The target is an anti-sigma factor antagonist from the Terrabacteria group, possibly a single domain of it: MGLEVNMCIKQDTVFTRFKGELDEMSVTDIRAKLCEILRKYDVKNIVFNMRDLSFMDSTGIGMIIGRYNQVKEKCGKIILCDLNQNIEKIIVMSGLLKICTLRDSEASARWFLGL

The starting binder is a 116-residue nanobody: EVQLVESGGGLVQAGGSLRLSCAASGSIFDAFIMGWYRQAPGKQRVVVASIFAGGFIMYSNSVKGRFTISRDNAKNTVYLQMNSLKPEDTAVYYCWLLDISGIEYWGQGTQVTVSS

Predicted starting complex, target first:
């Protein structure tokens, strides 16, 4: 139980891949890293790959929302991909689709962003 | 700027109940999430319950079935009804608001103490 995170920057996009649980025990590191990447680098888009995400609570949702202002200021997008049925339900019910775009996969996300 | 004012904390016997209130004041446009965190002595602040603008609710496992969060949108106020209180619920409880721009607002906290 915990979270493993893989981050990779390609062009103006950071790909963030989760394995495990996105909750209050795991969000502080991710928030800090994403905040730094958006501040220091020419990165405007975030892709969250949720294929291996088993759990997400309101703290995890808050971490995602907290990136919206930084991304919007750069005219970028937040994309969520590879959702399983349980995570998709949380994404829909939480209202995250007001600020995030869903794609089926990282490949679809790359196509959408013109990468 | 948003200010959050908590009330309702205090000392209670195990098995008892308390109701916390948090009123948001100031300029607020789009509260996305409102909720409650708590911080026990020597521990990190953790989420207890959250309510989203559309009415979706999430609870931590430690309080499910005992605590109920609710919201009065006309008064911009969130409540936490805390039943069947246990000594391990002793903590400072903080009201929390996340707006759609990702800005977090925190109350000053209210002490809840549950004696055995």
């Amino acid at each position: 139980m915990g979270l493993e995170v893989n981050m990779c920057i390609k062009q103006d996009t950071v790909f963030t891949r989760f394995k495990g649980e996105l909750d209050e025990m795991s969000v502080t590191d991710i928030r800090a890293k994403l905040c730094e990447i958006l501040r220091k680098y020419d990165v405007k888009n975030i892709v969250f790959n949720m294929r291996d995400l088993s759990f997400m609570d309101s703290t995890g949702i808050g971490m995602i929302i907290g990136r919206y202002n930084q991304v919007k200021e750069k005219c970028g997008k937040i994309i969520l991909c590879d959702l399983n049925q349980n995570i998709e339900k949380i994404i829909v019910m939480s209202g995250l689709l007001k600020i995030c775009t869903l794609r089926d996969s990282e490949a679809s996300a790359r196509w959408f962003l013109g990468l | 700027e948003v200010q959050l004012v908590e009330s309702g904390g205090g000392l209670v016997q195990a098995g008892g109940s308390l109701r916390l209130s948090c009123a948001a004041s100031g300029s607020i446009f789009d509260a996305f999430i409102m909720g409650w965190y708590r911080q026990a002595p020597g521990k990190q602040r953790v989420v207890v319950a959250s309510i989203f603008a559309g009415g979706f609710i999430m609870y931590s496992n430690s309080v499910k079935g005992r605590f109920t969060i609710s919201r009065d949108n006309a008064k911009n106020t969130v409540y936490l009804q805390m039943n069947s209180l246990k000594p391990e619920d002793t903590a400072v409880y903080y009201c929390w608001l996340l707006d759609i721009s990702g800005i977090e607002y925190w109350g000053q906290g209210t002490q809840v103490t549950v004696s055995s």

The site is mostly helical. It includes the target's stretch from S58 to N69, a greasy patch around I90, M93, L96 and I99, and loop residues such as E24, D57 and G95. All structures and binding changes here are computed, and none is measured in the lab. Numbering runs sequentially along each chain rather than by an antibody scheme. Each design edits the baseline, meaning the best design so far.

## Design 1: F56L and M58Q

Problem: In the binder's CDR2, F56 rests on target M93 and S94, and M58 on target D57 and S58. Are F56L and M58Q expected to increase affinity?

Solution: No, a decrease is expected. L56 keeps the same partners, and Q58 hydrogen bonds to the backbone of target M56 and S58, but framework Y37 loses its hydrogen bond to target T59. The new polar contacts may not repay that loss and the smaller greasy surface.

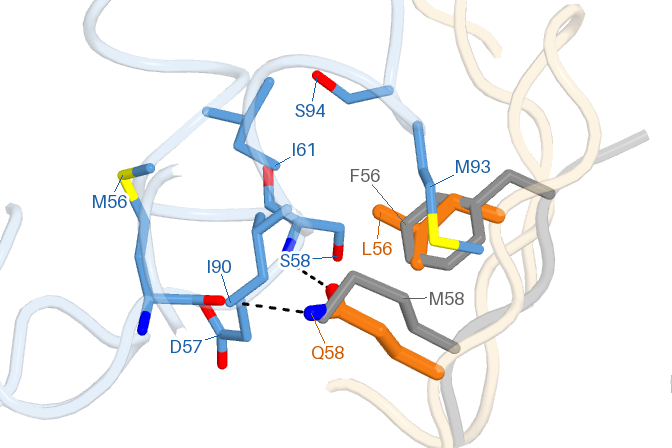
M58Q and F56L near target D57, S58, M93 and S94, with old side chains gray, new ones orange and target residues blue. The close-ups each come from a single predicted structure, whose polar contacts are dashed; some don't hold up in repeat predictions, and the text doesn't count them.

## Design 2: G54N

Problem: The binder's G54, in CDR2, has no lasting contact with the target. Is G54N predicted to give weaker binding than the baseline?

Solution: No, better binding is predicted. N54 hydrogen bonds to the backbone of target M93, probably adding an anchor where glycine had no side chain to offer. G54N joins the baseline.

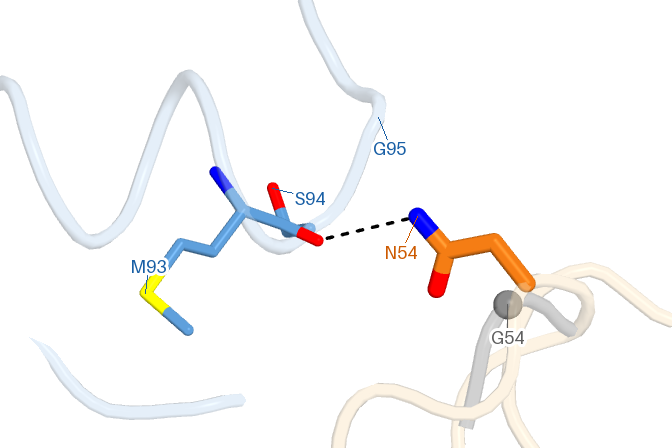
G54N beside target M93, S94 and G95.

## Design 3: M58Y and D99E

Problem: Binder M58 lies against target D57, S58 and I90, while D99 in CDR3 grazes target I65. How does a design with M58Y and D99E compare with the baseline?

Solution: Its predicted affinity falls far short, and it finds no reliable placement on the target. A rigid ring may not fit where flexible methionine does, though the longer acid could also be responsible.

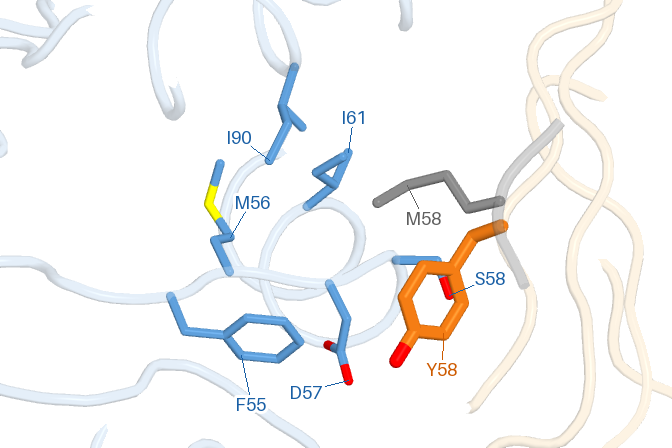
M58Y near target D57, S58 and I90.

## Design 4: F32G and F56L

Problem: The binder's F32, in CDR1, covers target I65 and G95, and F56 covers target M93 and S94. How do F32G and F56L affect predicted binding?

Solution: The design probably underperforms the baseline by a wide margin, and its binding mode becomes uncertain. Design 1 kept its pose with F56L, so stripping the ring from position 32 is the likelier cause, although the backgrounds differ.

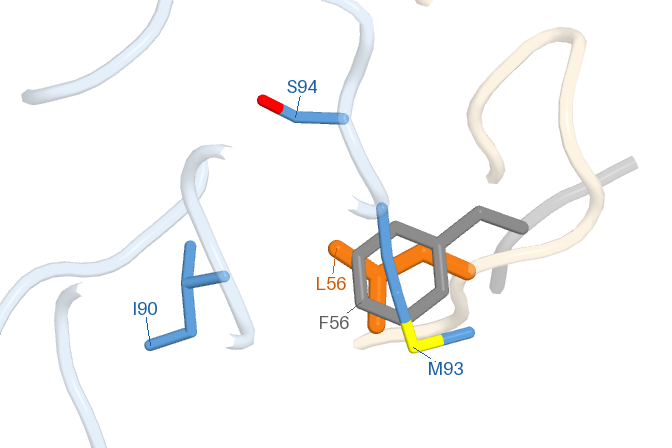
F56L near target I90, M93 and S94.

## Design 5: S50V and G102N

Problem: Binder S50, in CDR2, hydrogen bonds to target S58, and G102 in CDR3 skims target I65 and G66. Are S50V and G102N expected to raise affinity?

Solution: No, a large decrease is expected, with no dependable pose. Valine cannot make serine's side-chain hydrogen bond, and asparagine adds bulk close to the helix. Either could be the trouble.

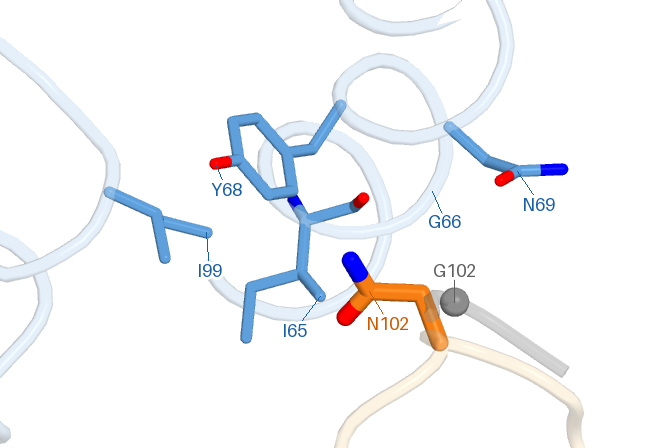
G102N laid onto the baseline's pose, near target I65, G66 and N69.

## Design 6: F56V and D99Y

Problem: Binder F56 contacts target M93 and S94, and binder D99 brushes target I65. Is weaker binding predicted with F56V and D99Y?

Solution: Yes, weaker binding is predicted. V56 still reaches target M93 but loses S94, while Y99 has only the same glancing contact as aspartate. Coverage seems to shrink at one position without growing at the other.

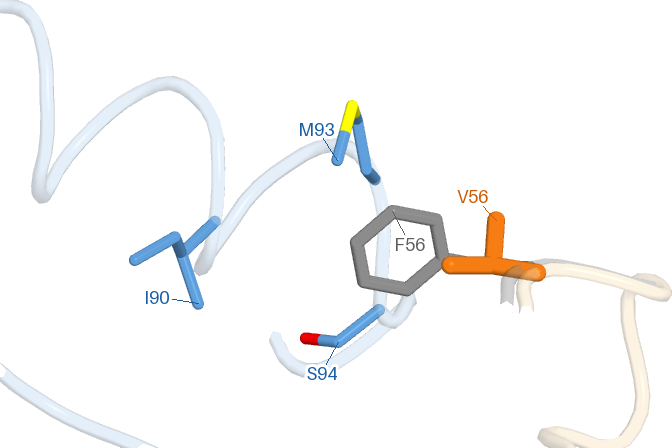
F56V near target I90, M93 and S94.

## Design 7: G102Q

Problem: The binder's G102 only just meets target I65 and G66. How does G102Q compare with the baseline in predicted affinity?

Solution: It is predicted to fall short. Yet Q102 lies against target I65, G66, Y68 and N69, and hydrogen bonds to N69, so the contacts do not explain the result. Perhaps CDR3 needs the backbone freedom of glycine here.

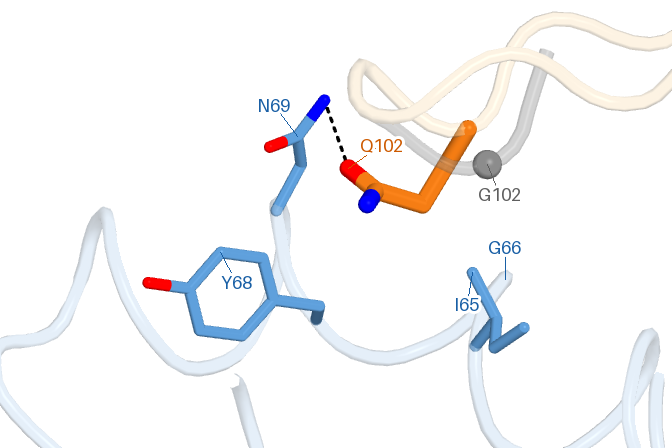
G102Q beside target I65, G66, Y68 and N69.

## Design 8: S50K and F56V

Problem: Binder S50 hydrogen bonds to target S58, and binder F56 sits on target M93 and S94. What do S50K and F56V do to predicted binding?

Solution: The design probably does far worse than the baseline, and it cannot be placed with confidence. F56V kept a pose in design 6, which casts suspicion on S50K. A long, charged lysine is unlikely to fit a spot suited to a small hydroxyl.

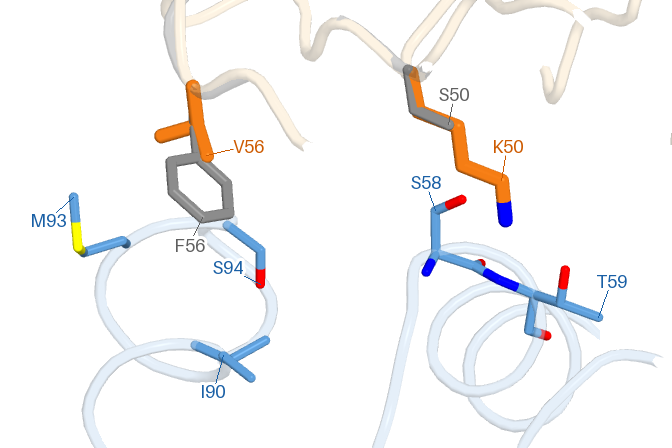
F56V and S50K laid onto the baseline's pose, near target S58, T59, M93 and S94.

## Design 9: F56Q and S101H

Problem: Binder F56 leans on target M93 and S94, and S101 in CDR3 lightly touches target N69. Are F56Q and S101H expected to increase affinity?

Solution: No, a steep drop is expected, and no convincing complex emerges. Polar glutamine is plausibly a poor partner for the target's methionine, but histidine may also crowd the helix.

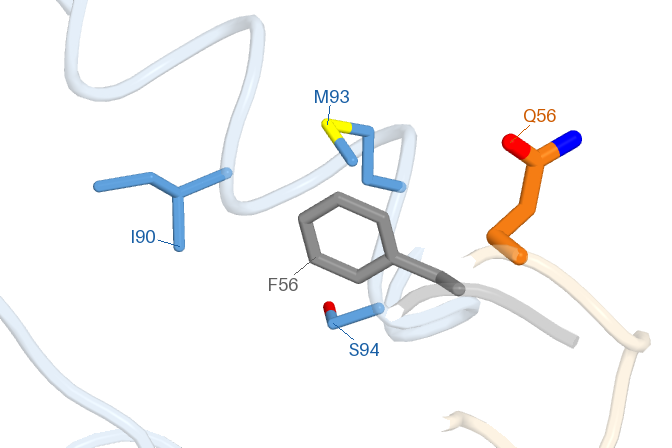
F56Q near target I90, M93 and S94.

## Design 10: I100R

Problem: The binder's I100, in CDR3, nestles against target I99. Is the I100R design predicted to bind less well than the baseline?

Solution: Yes, weaker binding is predicted. R100 gives up that hydrophobic pairing and brings its positive charge close to target K98. Lost packing and repulsion probably both contribute.

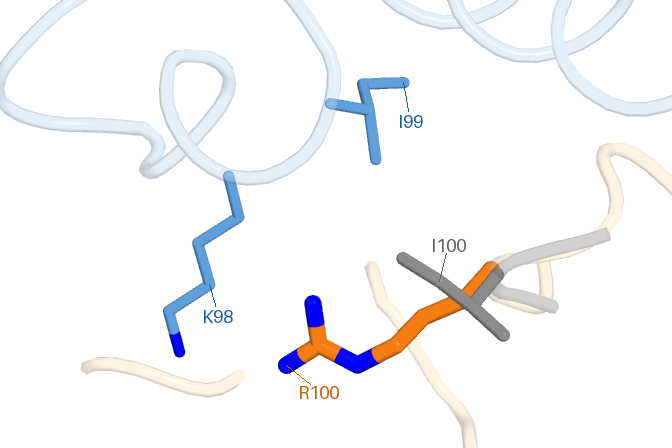
I100R beside target K98 and I99.

## Design 11: F52Y and D99T

Problem: Binder F52, in CDR2, presses against target S58, I61 and S94, while binder D99 grazes target I65. How does a design with F52Y and D99T compare with the baseline?

Solution: It is predicted to outperform it. Y52 stays against target I61 and S94 and now hydrogen bonds to target S58, while T99 remains marginal to I65. The added hydroxyl is an appealing explanation, but removing a charge near a greasy residue could help too. Both edits join the baseline.

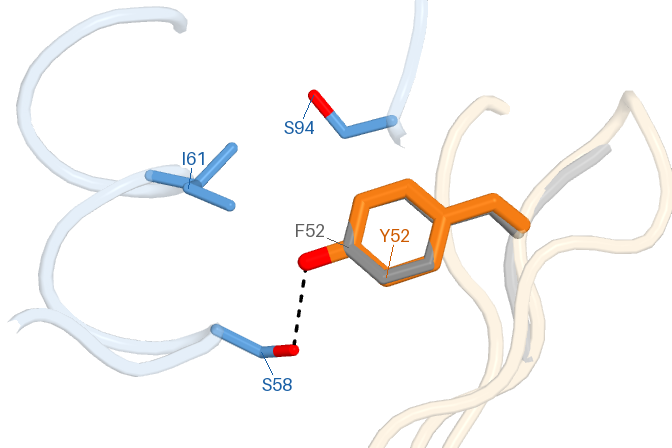
F52Y among target S58, I61 and S94.

## Design 12: I28T and F29S

Problem: Neither I28 nor F29, in the binder's CDR1, makes persistent contact with the target. How do I28T and F29S affect predicted binding?

Solution: The design probably outperforms the baseline, though neither new residue engages the target. Elsewhere, binder V46 gains contact with target E24, while binder Q44 and L98 lose target M25 and G62, respectively. These shifts do not clearly explain the gain, which may come from a change in loop shape. Both edits are carried forward.

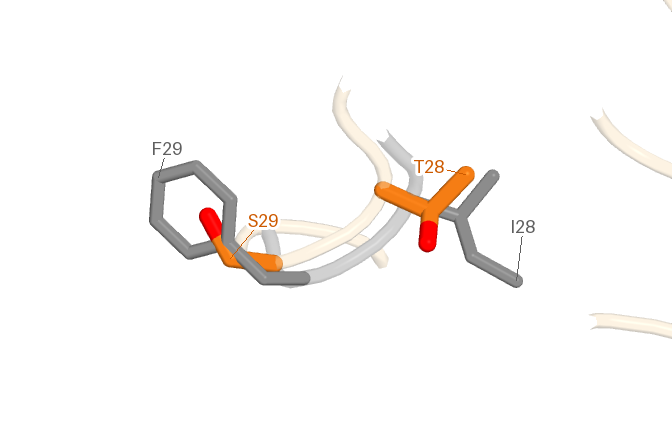
I28T and F29S, with no target residue close enough to draw.

## Design 13: F32D and G102Y

Problem: Binder F32 lies over target I65 and G95, and binder G102 skims target I65 and G66. Are F32D and G102Y expected to improve affinity?

Solution: No, a large decrease is expected, and the pose is unresolved. Aspartate would put a charge against a hydrophobic surface, and tyrosine would add a large ring where even glutamine was unfavorable.

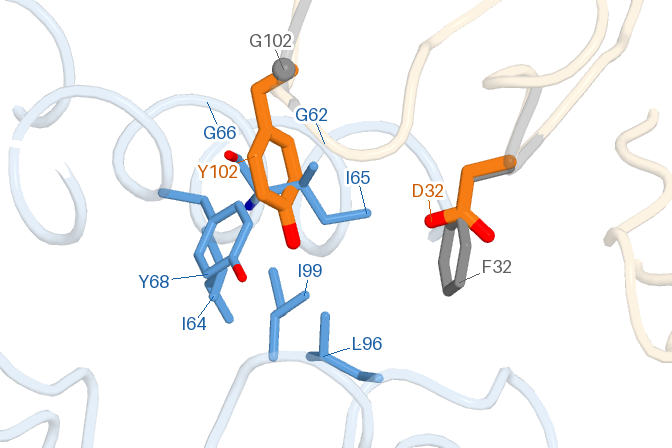
G102Y and F32D laid onto the baseline's pose, near target I65, G66, Y68 and L96.

## Design 14: N54L and L98F

Problem: Binder N54 hydrogen bonds to the backbone of target M93, and L98 in CDR3 rests on target I65. Would weaker binding be expected with N54L and L98F?

Solution: Yes, much weaker binding is expected, with no trustworthy pose. Leucine cannot supply the asparagine's hydrogen bond, and phenylalanine may be too bulky against the helix. Their effects cannot be separated.

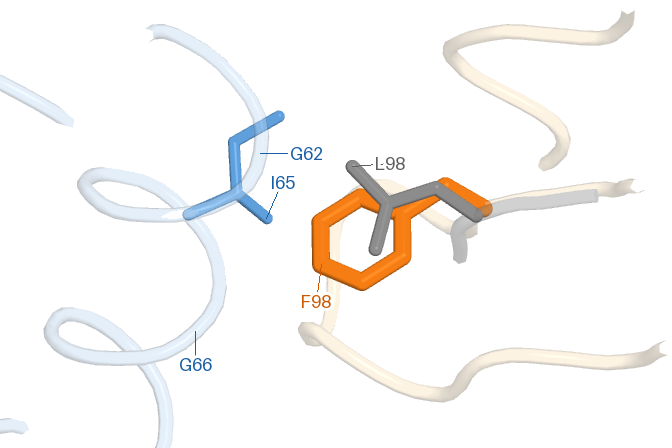
L98F near target G62, I65 and G66.

## Design 15: I33F and S101A

Problem: Binder I33, in CDR1, brushes target S58, I61 and I65. In this baseline, the backbone of binder S101 hydrogen bonds to target N69. How does a design with I33F and S101A compare?

Solution: Its predicted affinity falls short. F33 settles on target S58 and binder F32 gains target L96, but A101 only grazes target Y68 and N69. Alanine has the same backbone groups as serine, so the lost hydrogen bond suggests a shifted loop, which either edit might cause.

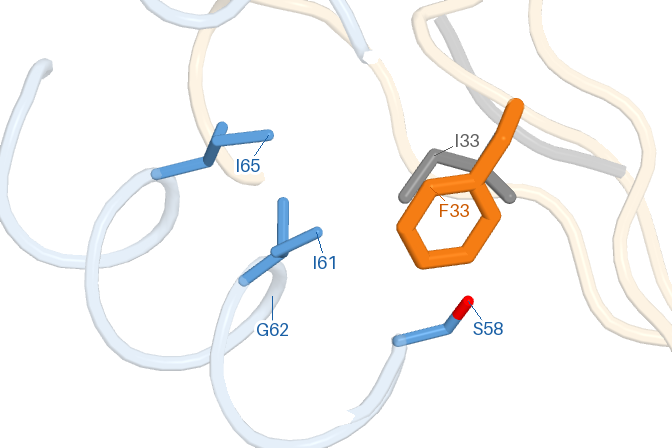
I33F near target S58, I61, G62 and I65.

## Design 16: F32G and S101G

Problem: Binder F32 covers target I65 and G95, and binder S101 makes its backbone hydrogen bond to target N69. What do F32G and S101G do to predicted binding?

Solution: The design probably underperforms the baseline badly. G32 has no stable contact, and G101 merely skims target I65, Y68 and N69. Binder L98 regains target G62, but binder M58 and W96 lose target I90 and S58, respectively. Removing both side chains appears to loosen the fit well beyond the edited positions.

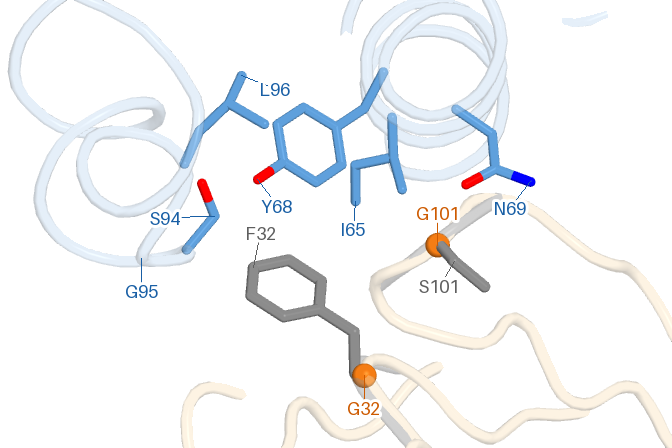
S101G and F32G near target I65, Y68, N69 and G95.

## Design 17: F56I and L98I

Problem: Binder F56 meets target M93 and S94, and binder L98 meets target I65. Are F56I and L98I expected to increase affinity?

Solution: No, a sharp decrease is expected, and the binder has no well-defined placement. Both positions stay hydrophobic, so shape probably matters. Isoleucine branches close to the backbone and may not reproduce the reach of either original residue.

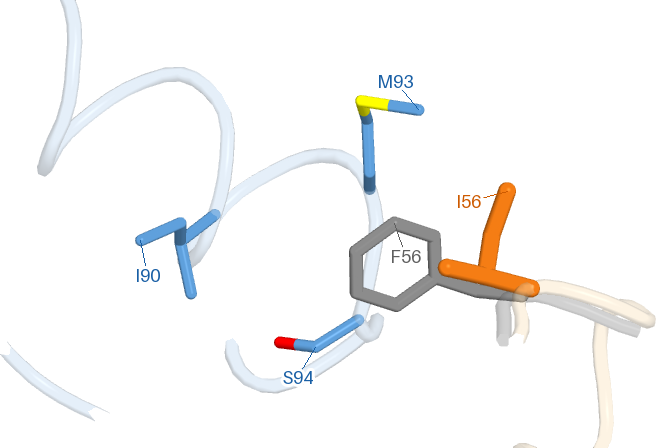
F56I near target I90, M93 and S94.

## Design 18: N54H and G102S

Problem: Binder N54 hydrogen bonds to the backbone of target M93, and binder G102 lightly touches target I65 and G66. Are N54H and G102S predicted to give weaker binding than the baseline?

Solution: Yes, far weaker binding is predicted. H54 bonds to target K98 instead. S102 hydrogen bonds to target N69 and the backbone of I65 and G66, and binder I100 gains a backbone bond to N69. However, binder L98 loses target I65. The new polar contacts may come at the cost of a better-seated interface.

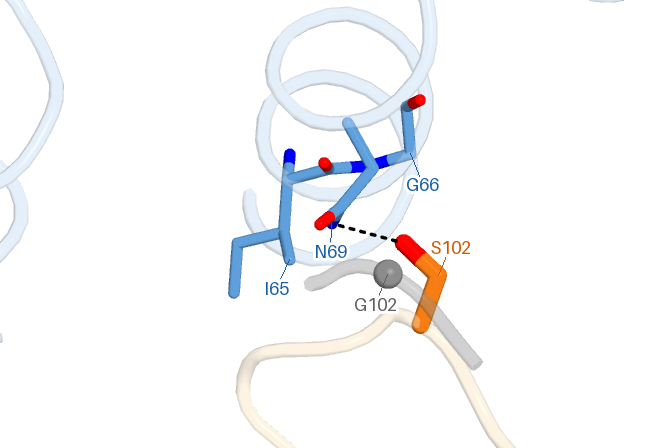
G102S beside target I65, G66 and N69.

## What the target wants

The best design overall is design 12, which carries I28T, F29S, F52Y, G54N and D99T: EVQLVESGGGLVQAGGSLRLSCAASGSTSDAFIMGWYRQAPGKQRVVVASIYANGFIMYSNSVKGRFTISRDNAKNTVYLQMNSLKPEDTAVYYCWLLTISGIEYWGQGTQVTVSS

It is predicted to bind far better than the starting nanobody, with a confidently modelled interface.

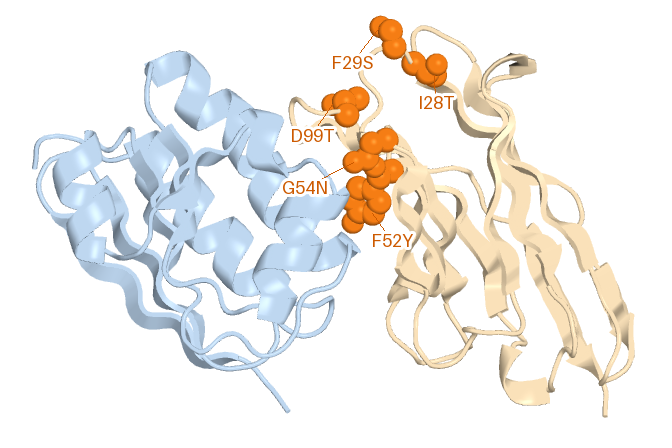
The final complex, with the target pale blue, the binder pale orange and side chains that differ from the start as orange spheres.

The predictions favor hydrophobic side chains of the right shape over the target's greasy surface. Binder F32 and L98 cover target I65, F56 covers M93 and S94, M58 meets I90, and I100 meets I99. Every design that replaces one of these fares worse, although only I100 is changed alone.

They also favor well-placed hydrogen bonds. Binder S50 and Y52 engage target S58, with CDR3's W96 resting against it. Binder N54 reaches the backbone of target M93, the one gain traced to a single edit, and the backbone of S101 bonds to target N69. In the framework, Y37 bonds to target T59, while V46 and V47 touch target E24 and D57. Small polar residues suit binder positions 28, 29 and 99, though each arrives in a paired edit.

The predictions argue against losing the rings at binder positions 32 and 56, replacing the serine at 50, or putting a positive charge at 100 beside target K98. They also favor leaving glycine at binder position 102, where side chains can add contacts and still leave predicted binding weaker.